The target was a bacterial YbaK/aminoacyl-tRNA synthetase-associated domain-containing protein.

Target sequence: MAKLGFDPSIMLKTLVVELAPSGKLAVAVVPVSYQLDFKAFASAVGAKKVTMAAPETAERATGYIVGGISPSGQKKRLPICIDESVLEQPRVLVSGERRGLSVELSPSDLVTVTGAVTAKIAC

Starting nanobody, numbered sequentially along the chain: QVQLQESGGGLVQPGGSLRLSCAASGSIFSIYSMGWYRQAPGKQRELVAAITTGGRPNYADSVKGRFTISRDNAKNTVYLQMNSLKPEDTAVYYCTALLILSLRMYWGQGTQVTVSS

Predicted structure:
């Protein structure tokens, strides 16, 4: 079961969100079977309100804002928060390039490599 | 899609030093979290060092104080400076890149490091 790569509890998704009132972007990482709890995320990052980023805004974030320079030329750090339930799994799956297969990764390695904070942000 | 090529491995005496390089091509390097994994024969791969998109390094306890990871975004290269090498550091070292927004991980082909008398 778990070795088939179809277990939704260890498969993750990313969500790009917009923080109010700042207008800054952030990234949530949650299991594909869960939903983002917007109020919990807002509390975790110290924002008043959190909404999904518009699709065009999220698309731009993939190329510019994570760890780099915004379209206006200013360097910005994009906060990443990983849901605590991810850390309860021994392994999580991310996509690999080779043979189209998913890559197993320890949750602690994911946190370390991304520099993410963890909090209860999924429901 | 990023492509990764490691270099700088080799045979070295205990206590010696090596510097590994990993050249990245085919994508915007600055958006990747970079890392080095190693795998000794019969052992599982282990994370040795990682460096975030913002440049914050992290190390496995077994290499703290001896290894230094750095990145040069202008040259699309990540480095691993390995000092005070020990026989237990013998492994194939793999460069990795993680794009968090798509949750995609890329691996190089690996470079052999052998620490032996």
């Amino acid at each position: 079961m778990a070795k088939l790569g179809f277990d939704p509890s260890i498969m993750l998704k990313t969500l790009v969100v917009e923080l109010a009132p700042s207008g800054k972007l952030a990234v949530a990482v949650v299991p594909v079977s869960y939903q983002l709890d917007f109020k919990a995320f807002a509390s975790a990052v110290g924002a008043k309100k959190v909404t999904m980023a518009a699709p065009e805004t999220a698309e731009r974030a993939t190329g510019y804002i994570v760890g780099g320079i915004s379209p206006s030329g200013q360097k910005k750090r994009l906060p990443i928060c990983i849901d605590e339930s991810v850390l309860e799994q021994p392994r999580v799956l991310v996509s690999g390039e080779r043979r189209g297969l998913s890559v197993e990764l320890s949750p602690s390695d994911l946190v370390t490599v991304t520099g993410a904070v963890t909090a209860k942000i999924a429901c | 899609q990023v492509q990764l090529q490691e270099s700088g491995g080799g045979l070295v005496q205990p206590g010696g030093s090596l510097r590994l390089s990993c050249a990245a091509s085919g994508s915007i390097f600055s958006i990747y979290s970079m890392g080095w994994y190693r795998q000794a024969p019969g052992k599982q791969r282990e994370l040795v060092a990682a460096i975030t998109t913002g440049g914050r390094p992290n190390y496995a306890d077994s290499v703290k104080g001896r290894f230094t990871i750095s990145r040069d975004n202008a040259k699309n290269t990540v480095y691993l400076q390995m000092n005070s090498l020990k026989p237990e550091d013998t492994a194939v070292y793999y460069c990795t890149a993680l794009l968090i927004l798509s949750l995609r991980m890329y691996w190089g082909q690996g470079t052999q490091v052998t620490v032996s008398s």

All structures and outcomes here were computed, and none has been tested experimentally.

For the first mutant, Leu103Glu in the binder's CDR3, the predicted binding verdict was strongly unfavorable. Leu103 had rested against target Leu12, Lys13, Thr14 and Val94 and shared a backbone hydrogen bond with target Ser95. The mutant could not be placed reliably, perhaps because a charge was costly to bury in this partly hydrophobic site. The starting design remained the current lead.

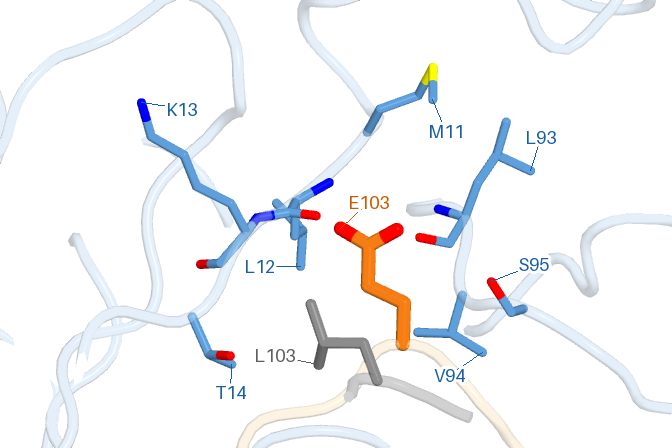
Leu103Glu overlaid on the earlier pose near target Leu12, Thr14 and Val94, with the old side chain gray, the new one orange and target residues blue. Here and below, any dashes link polar atoms that lie close in one sampled model; a bond that most other predictions lack is treated as absent in the text.

Under Thr52Tyr and Leu101Phe, predicted binding was much worse. In CDR2, Thr52 had only grazed target residues 113 to 115, while CDR3's Leu101 had lain against target Val27, Ala61, Thr62 and Val66. No dependable binding mode emerged. Either aromatic ring might have been too bulky.

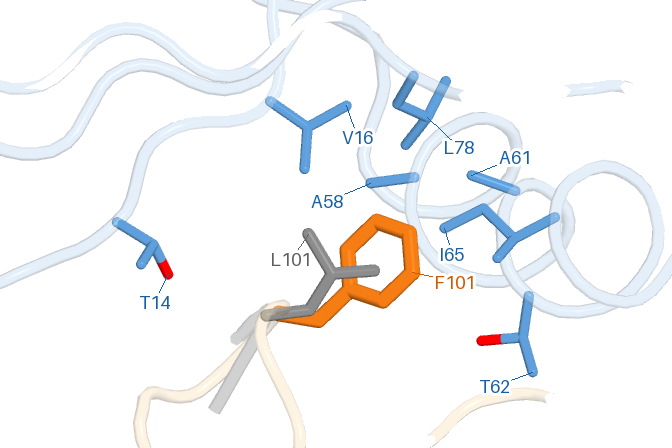
Leu101Phe near target Val16, Ala61 and Thr62.

With Thr53Val and Leu103Asn in place, the binder was predicted to fall far short of the current lead. Thr53 in CDR2 had contacted target Gly67, but the mutant's position was uncertain. A second polar replacement for Leu103 faring badly suggested a need for a hydrophobic side chain there, although Thr53Val could have contributed.

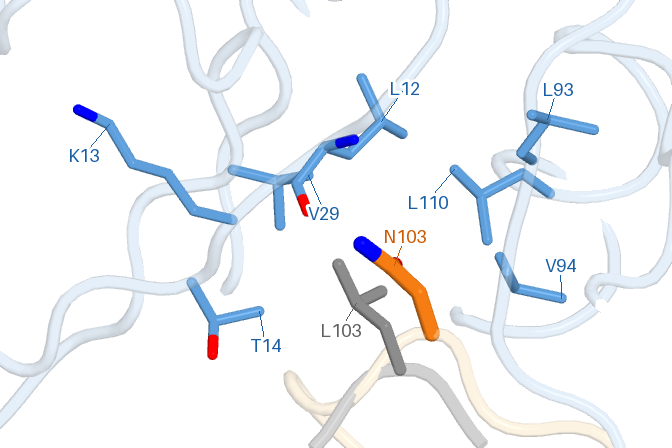
Leu103Asn overlaid on the earlier pose near target Leu12, Thr14 and Val94.

Asn58Thr with Met105Leu seemed to hurt predicted binding. Asn58 in CDR2 had touched Thr112 on a target helix. Met105 in CDR3 had contacted the target's Leu105 and paired its backbone with target Ser95. The modelled complex was too uncertain to show which replacement mattered.

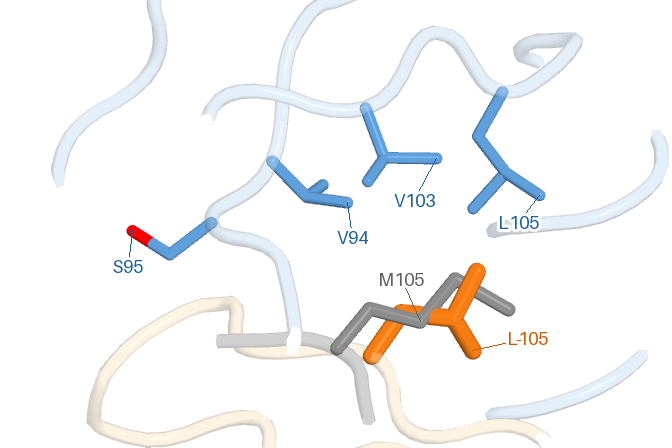
Met105Leu near target Val94, Ser95, Val103 and Leu105.

The Ser102Pro change in CDR3 was predicted to help greatly. Both serine and proline merely brushed target Thr14, but their neighbors rearranged. The backbone hydrogen bond to Thr14 passed from binder Leu101 to Ile100, Leu101 reached target Val16, and binder Arg104 reached target Gly96. Binder Leu103 lost its contact with target Lys13 and its bond to Ser95. Proline restricts the backbone, so it may have held the loop in a shape that suited the site. This mutant became the current lead.

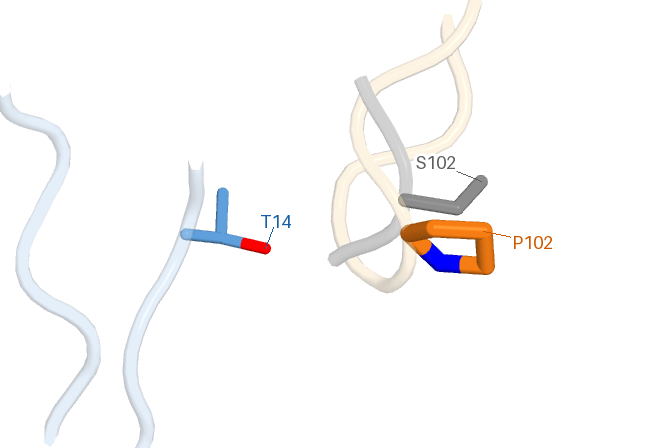
Ser102Pro beside target Thr14.

For Thr52Asn, Ile100Tyr, Arg104Leu and Met105Ser together, the computed verdict was strongly unfavorable. Three of these altered CDR3 contacts: Ile100 with target Ile65, Ile80 and Thr114, Arg104 with target Ser95 and Gly96, and Met105 with target Val103. The mutant had no trustworthy placement, and no single replacement could be blamed.

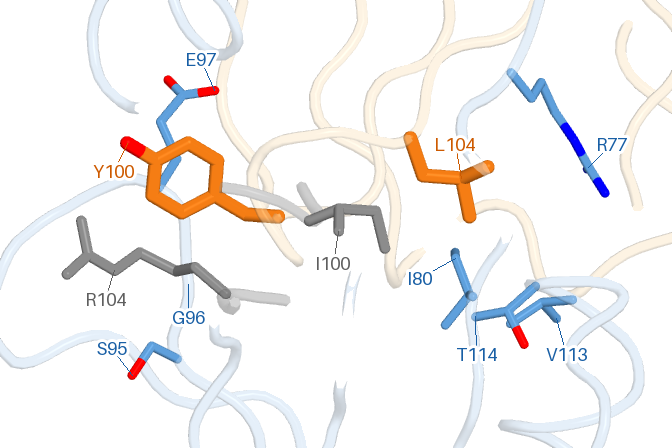
Ile100Tyr and Arg104Leu near target Ile80, Ser95, Gly96 and Thr114.

Under Met105Leu alone, predicted binding was essentially unaffected, and the current lead was kept. Leucine preserved the backbone bond to target Ser95 and touched the target's Leu105 instead of Val103, amid small gains and losses elsewhere. Either hydrophobic side chain apparently served. That cast suspicion on Asn58Thr in the earlier pair, although that mutant had lacked Pro102.

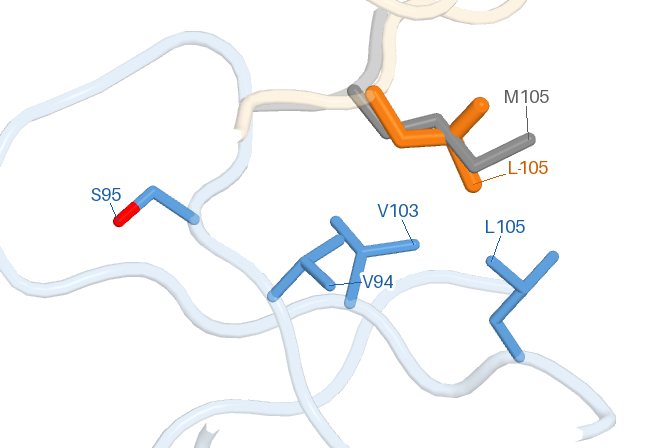
Met105Leu near target Ser95, Val103 and Leu105.

Carrying Thr52Val, Leu101Glu, Pro102Asn and Tyr106Val, the binder was predicted to underperform the current lead by a wide margin. It shifted on the target. Glu101 kept none of leucine's contacts with target Val16, Val27, Ala61 and Ile65, and Val106 lost tyrosine's contact with target Glu97. Val52 met target Arg77 and Thr114, and Asn102 hydrogen-bonded to target Thr14. Offering a charge to a hydrophobic patch and removing the proline were both plausible costs.

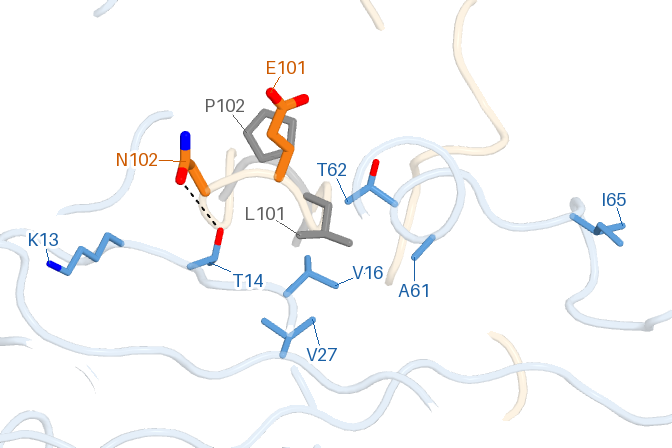
Leu101Glu and Pro102Asn near target Thr14, Val16, Val27 and Ile65.

Ile28Thr with Ile31Leu, both in CDR1, seemed to help predicted binding. Position 28 had no lasting target contact before or after, while position 31 moved from target Val66 to Ile65. Binder Thr53 gained a contact with Ile65 and a hydrogen bond to the Val66 backbone, and binder Ile100 also reached Val66. A closer fit around this target loop may have explained the gain. Both replacements were carried forward.

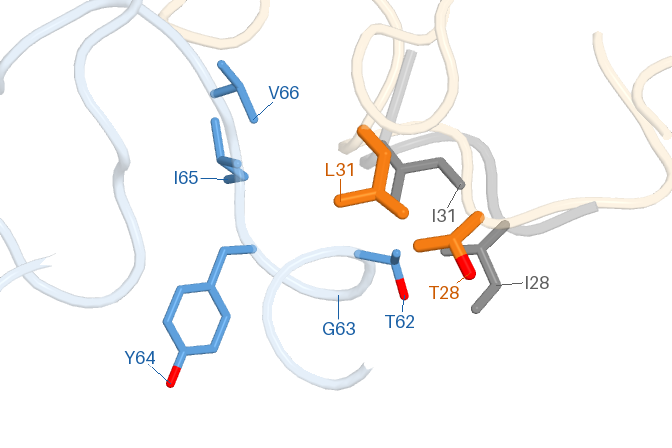
Ile31Leu and Ile28Thr near target Ile65 and Val66.

The Ser33Gln and Leu101Met changes were predicted to hurt. In CDR1, Gln33 still touched target Val113 but lost serine's hydrogen bond to its backbone. Met101 kept target Val16 and Thr62 and added Thr14, but gave up Val27, Ala61 and Val66. Flexible methionine may have filled this patch less well than leucine, though its effect was not isolated.

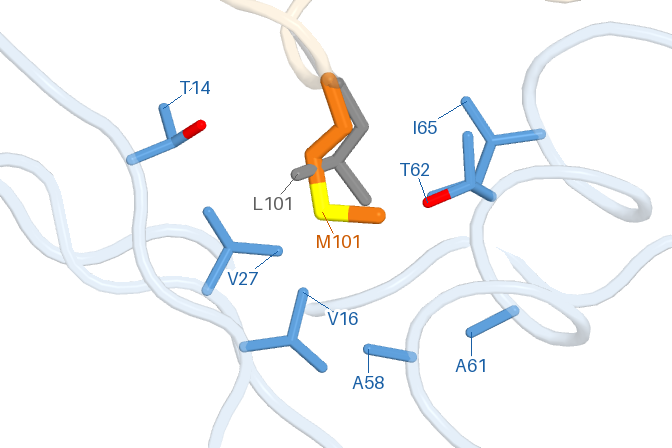
Leu101Met near target Thr14, Val16, Val27 and Thr62.

Looking at Leu31Ile, Gly54Gln, Leu101Gly and Met105Leu, the predicted verdict was heavily unfavorable. Ile31 returned to target Val66, Gln54 in CDR2 leaned on target Arg77, and binder Leu105 kept the bond to target Ser95. Gly101 made only a backbone hydrogen bond to target Thr14. Losing all of leucine's hydrophobic packing there was the likeliest cost.

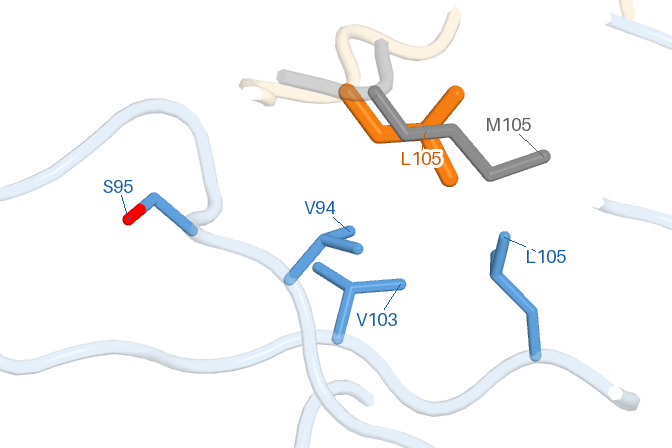
Met105Leu beside target Val94, Ser95 and Val103.

Under Leu31Ile and Arg104Tyr, modelled binding was far worse. Ile31 touched both target Ile65 and Val66, but binder Leu101 lost target Ala61 and Val66. Tyr104 retained target Ser95 while losing arginine's contact and hydrogen bond with Gly96. The replacement also removed a positive charge from beside target Arg99, but any relief was apparently outweighed.

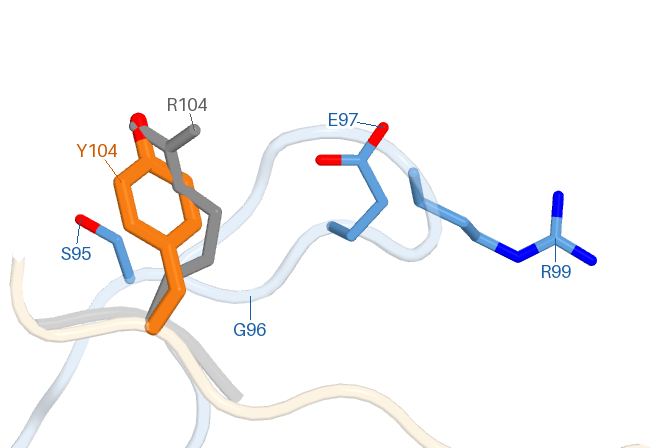
Arg104Tyr near target Ser95, Gly96 and Arg99.

With Ser33Ala, Thr52Val, Gly54Val and Met105Leu in place, the binder was predicted to outperform the current lead. Gly54 had scarcely reached target Arg77, whereas Val54 lay against target Gly67, Gly68 and Lys75 and used its backbone to hydrogen-bond with Val66 and Arg77. Val52 contacted those last two residues, and binder Thr53 also paired its backbone with Val66. Ala33 gave up the hydrogen bond to target Val113, while binder Leu105 kept the one to Ser95. The tighter CDR2 fit probably drove the gain, though neither valine was tested alone. All four replacements were kept.

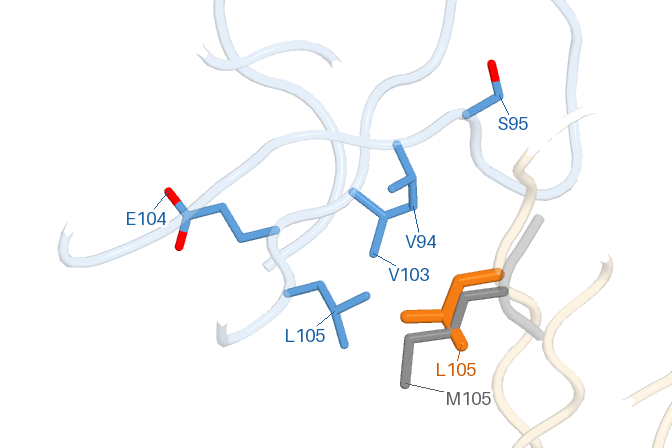
Met105Leu near target Ser95, Val103 and Glu104.

Tyr32Met, Ala33Trp, Val52Tyr and Leu105Thr seemed to hurt predicted binding severely. The binder moved, bringing Met32 onto target Leu105, Leu110 and Val113, and both Trp33 and Thr105 onto target Val103. Tyr52 left target Val66 and Arg77 for Asp109 and Val113, while the binder's framework residues Tyr37 and Leu47 lost hold of Asp109. The two new aromatic side chains may not have fit the previous orientation.

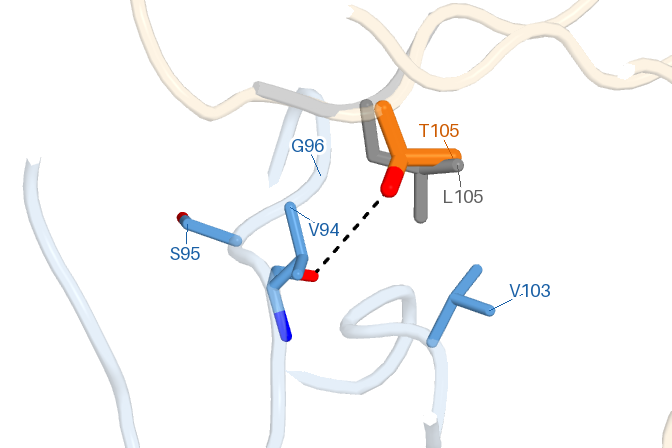
Leu105Thr near target Ser95 and Val103, with the old binder overlaid on the new pose.

The Val52His and Arg104Thr changes were predicted to do considerable harm. His52 hydrogen-bonded to the backbone of target Thr112, Val113 and Gly115, but abandoned Val66 and Arg77, and binder Thr53 lost its grip on target Val66 and Gly67. Thr104 still touched target Ser95 and Gly96. The new bonds apparently did not make up for detaching from the target loop.

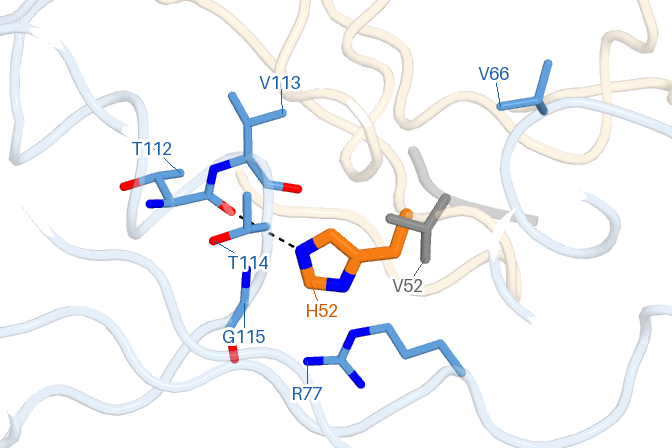
Val52His among target Val66, Arg77, Thr112, Val113 and Gly115.

For Asn58Pro and Arg104His, the computed verdict was strongly unfavorable. Pro58 touched target Thr112 but lacked asparagine's hydrogen bond to its backbone, and His104 lost target Gly96. Binder Tyr32 gained contacts with target Ile65, Arg77 and Ile80, but binder Leu47 and Ala50 slipped off target Val113. A loosened hold on that helix may have contributed.

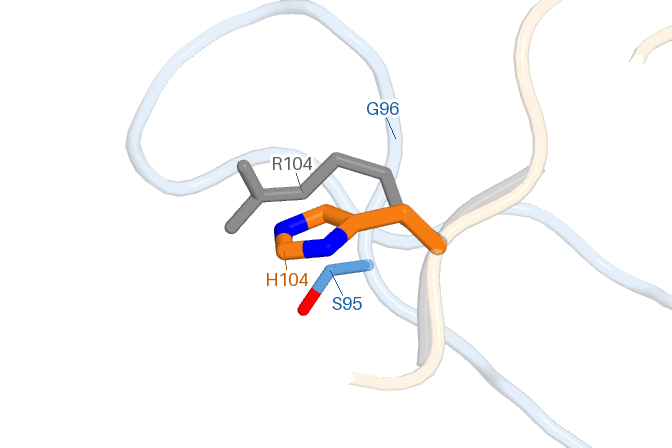
Arg104His beside target Ser95 and Gly96.

The best design overall carried Ile28Thr, Ile31Leu, Ser33Ala, Thr52Val, Gly54Val, Ser102Pro and Met105Leu. It was predicted to bind far better than the starting nanobody, with a confidently modelled interface.

Final sequence: QVQLQESGGGLVQPGGSLRLSCAASGSTFSLYAMGWYRQAPGKQRELVAAIVTVGRPNYADSVKGRFTISRDNAKNTVYLQMNSLKPEDTAVYYCTALLILPLRLYWGQGTQVTVSS

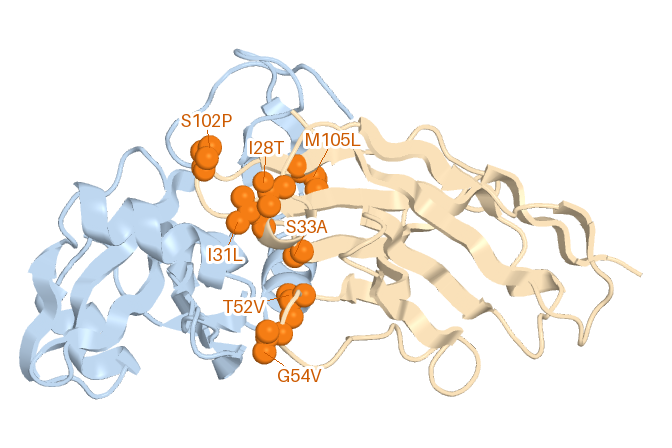
The final complex, with the target pale blue, the binder pale orange and the side chains that differ from the start as orange spheres.

The predictions favored a binder that held three regions of the target. In the first, CDR3 laid aliphatic side chains on a largely hydrophobic surface: Ile100 and Leu101 around target Thr14, Thr62 and Ile65, and Leu103 against target Leu12 and Val94. Proline was preferred at binder position 102, probably for loop shape. Binder positions 103 and 105 paired their backbones with target Ser95, with leucine or methionine acceptable at 105, and Arg104 lay along target Ser95 and Gly96.

In the second, compact, branched CDR2 residues (Val52, Thr53 and Val54) fitted around target Val66, Gly67 and Arg77, making their hydrogen bonds through the backbone. In the third, binder Tyr37 and Asn58 hydrogen-bonded to target Asp109 and Thr112, while binder Leu47, Ala50 and Leu98 covered target Val113.

The predictions argued against charged or polar side chains at binder position 103, anything tried in place of Leu101, Arg104 or Asn58, and large side chains at binder positions 33 and 52. Apart from Leu103Glu, these warnings came from mutants with several replacements, so each was less certain individually. Overall, the models favored preserving hydrophobic packing and backbone pairing over adding side-chain hydrogen bonds at their expense.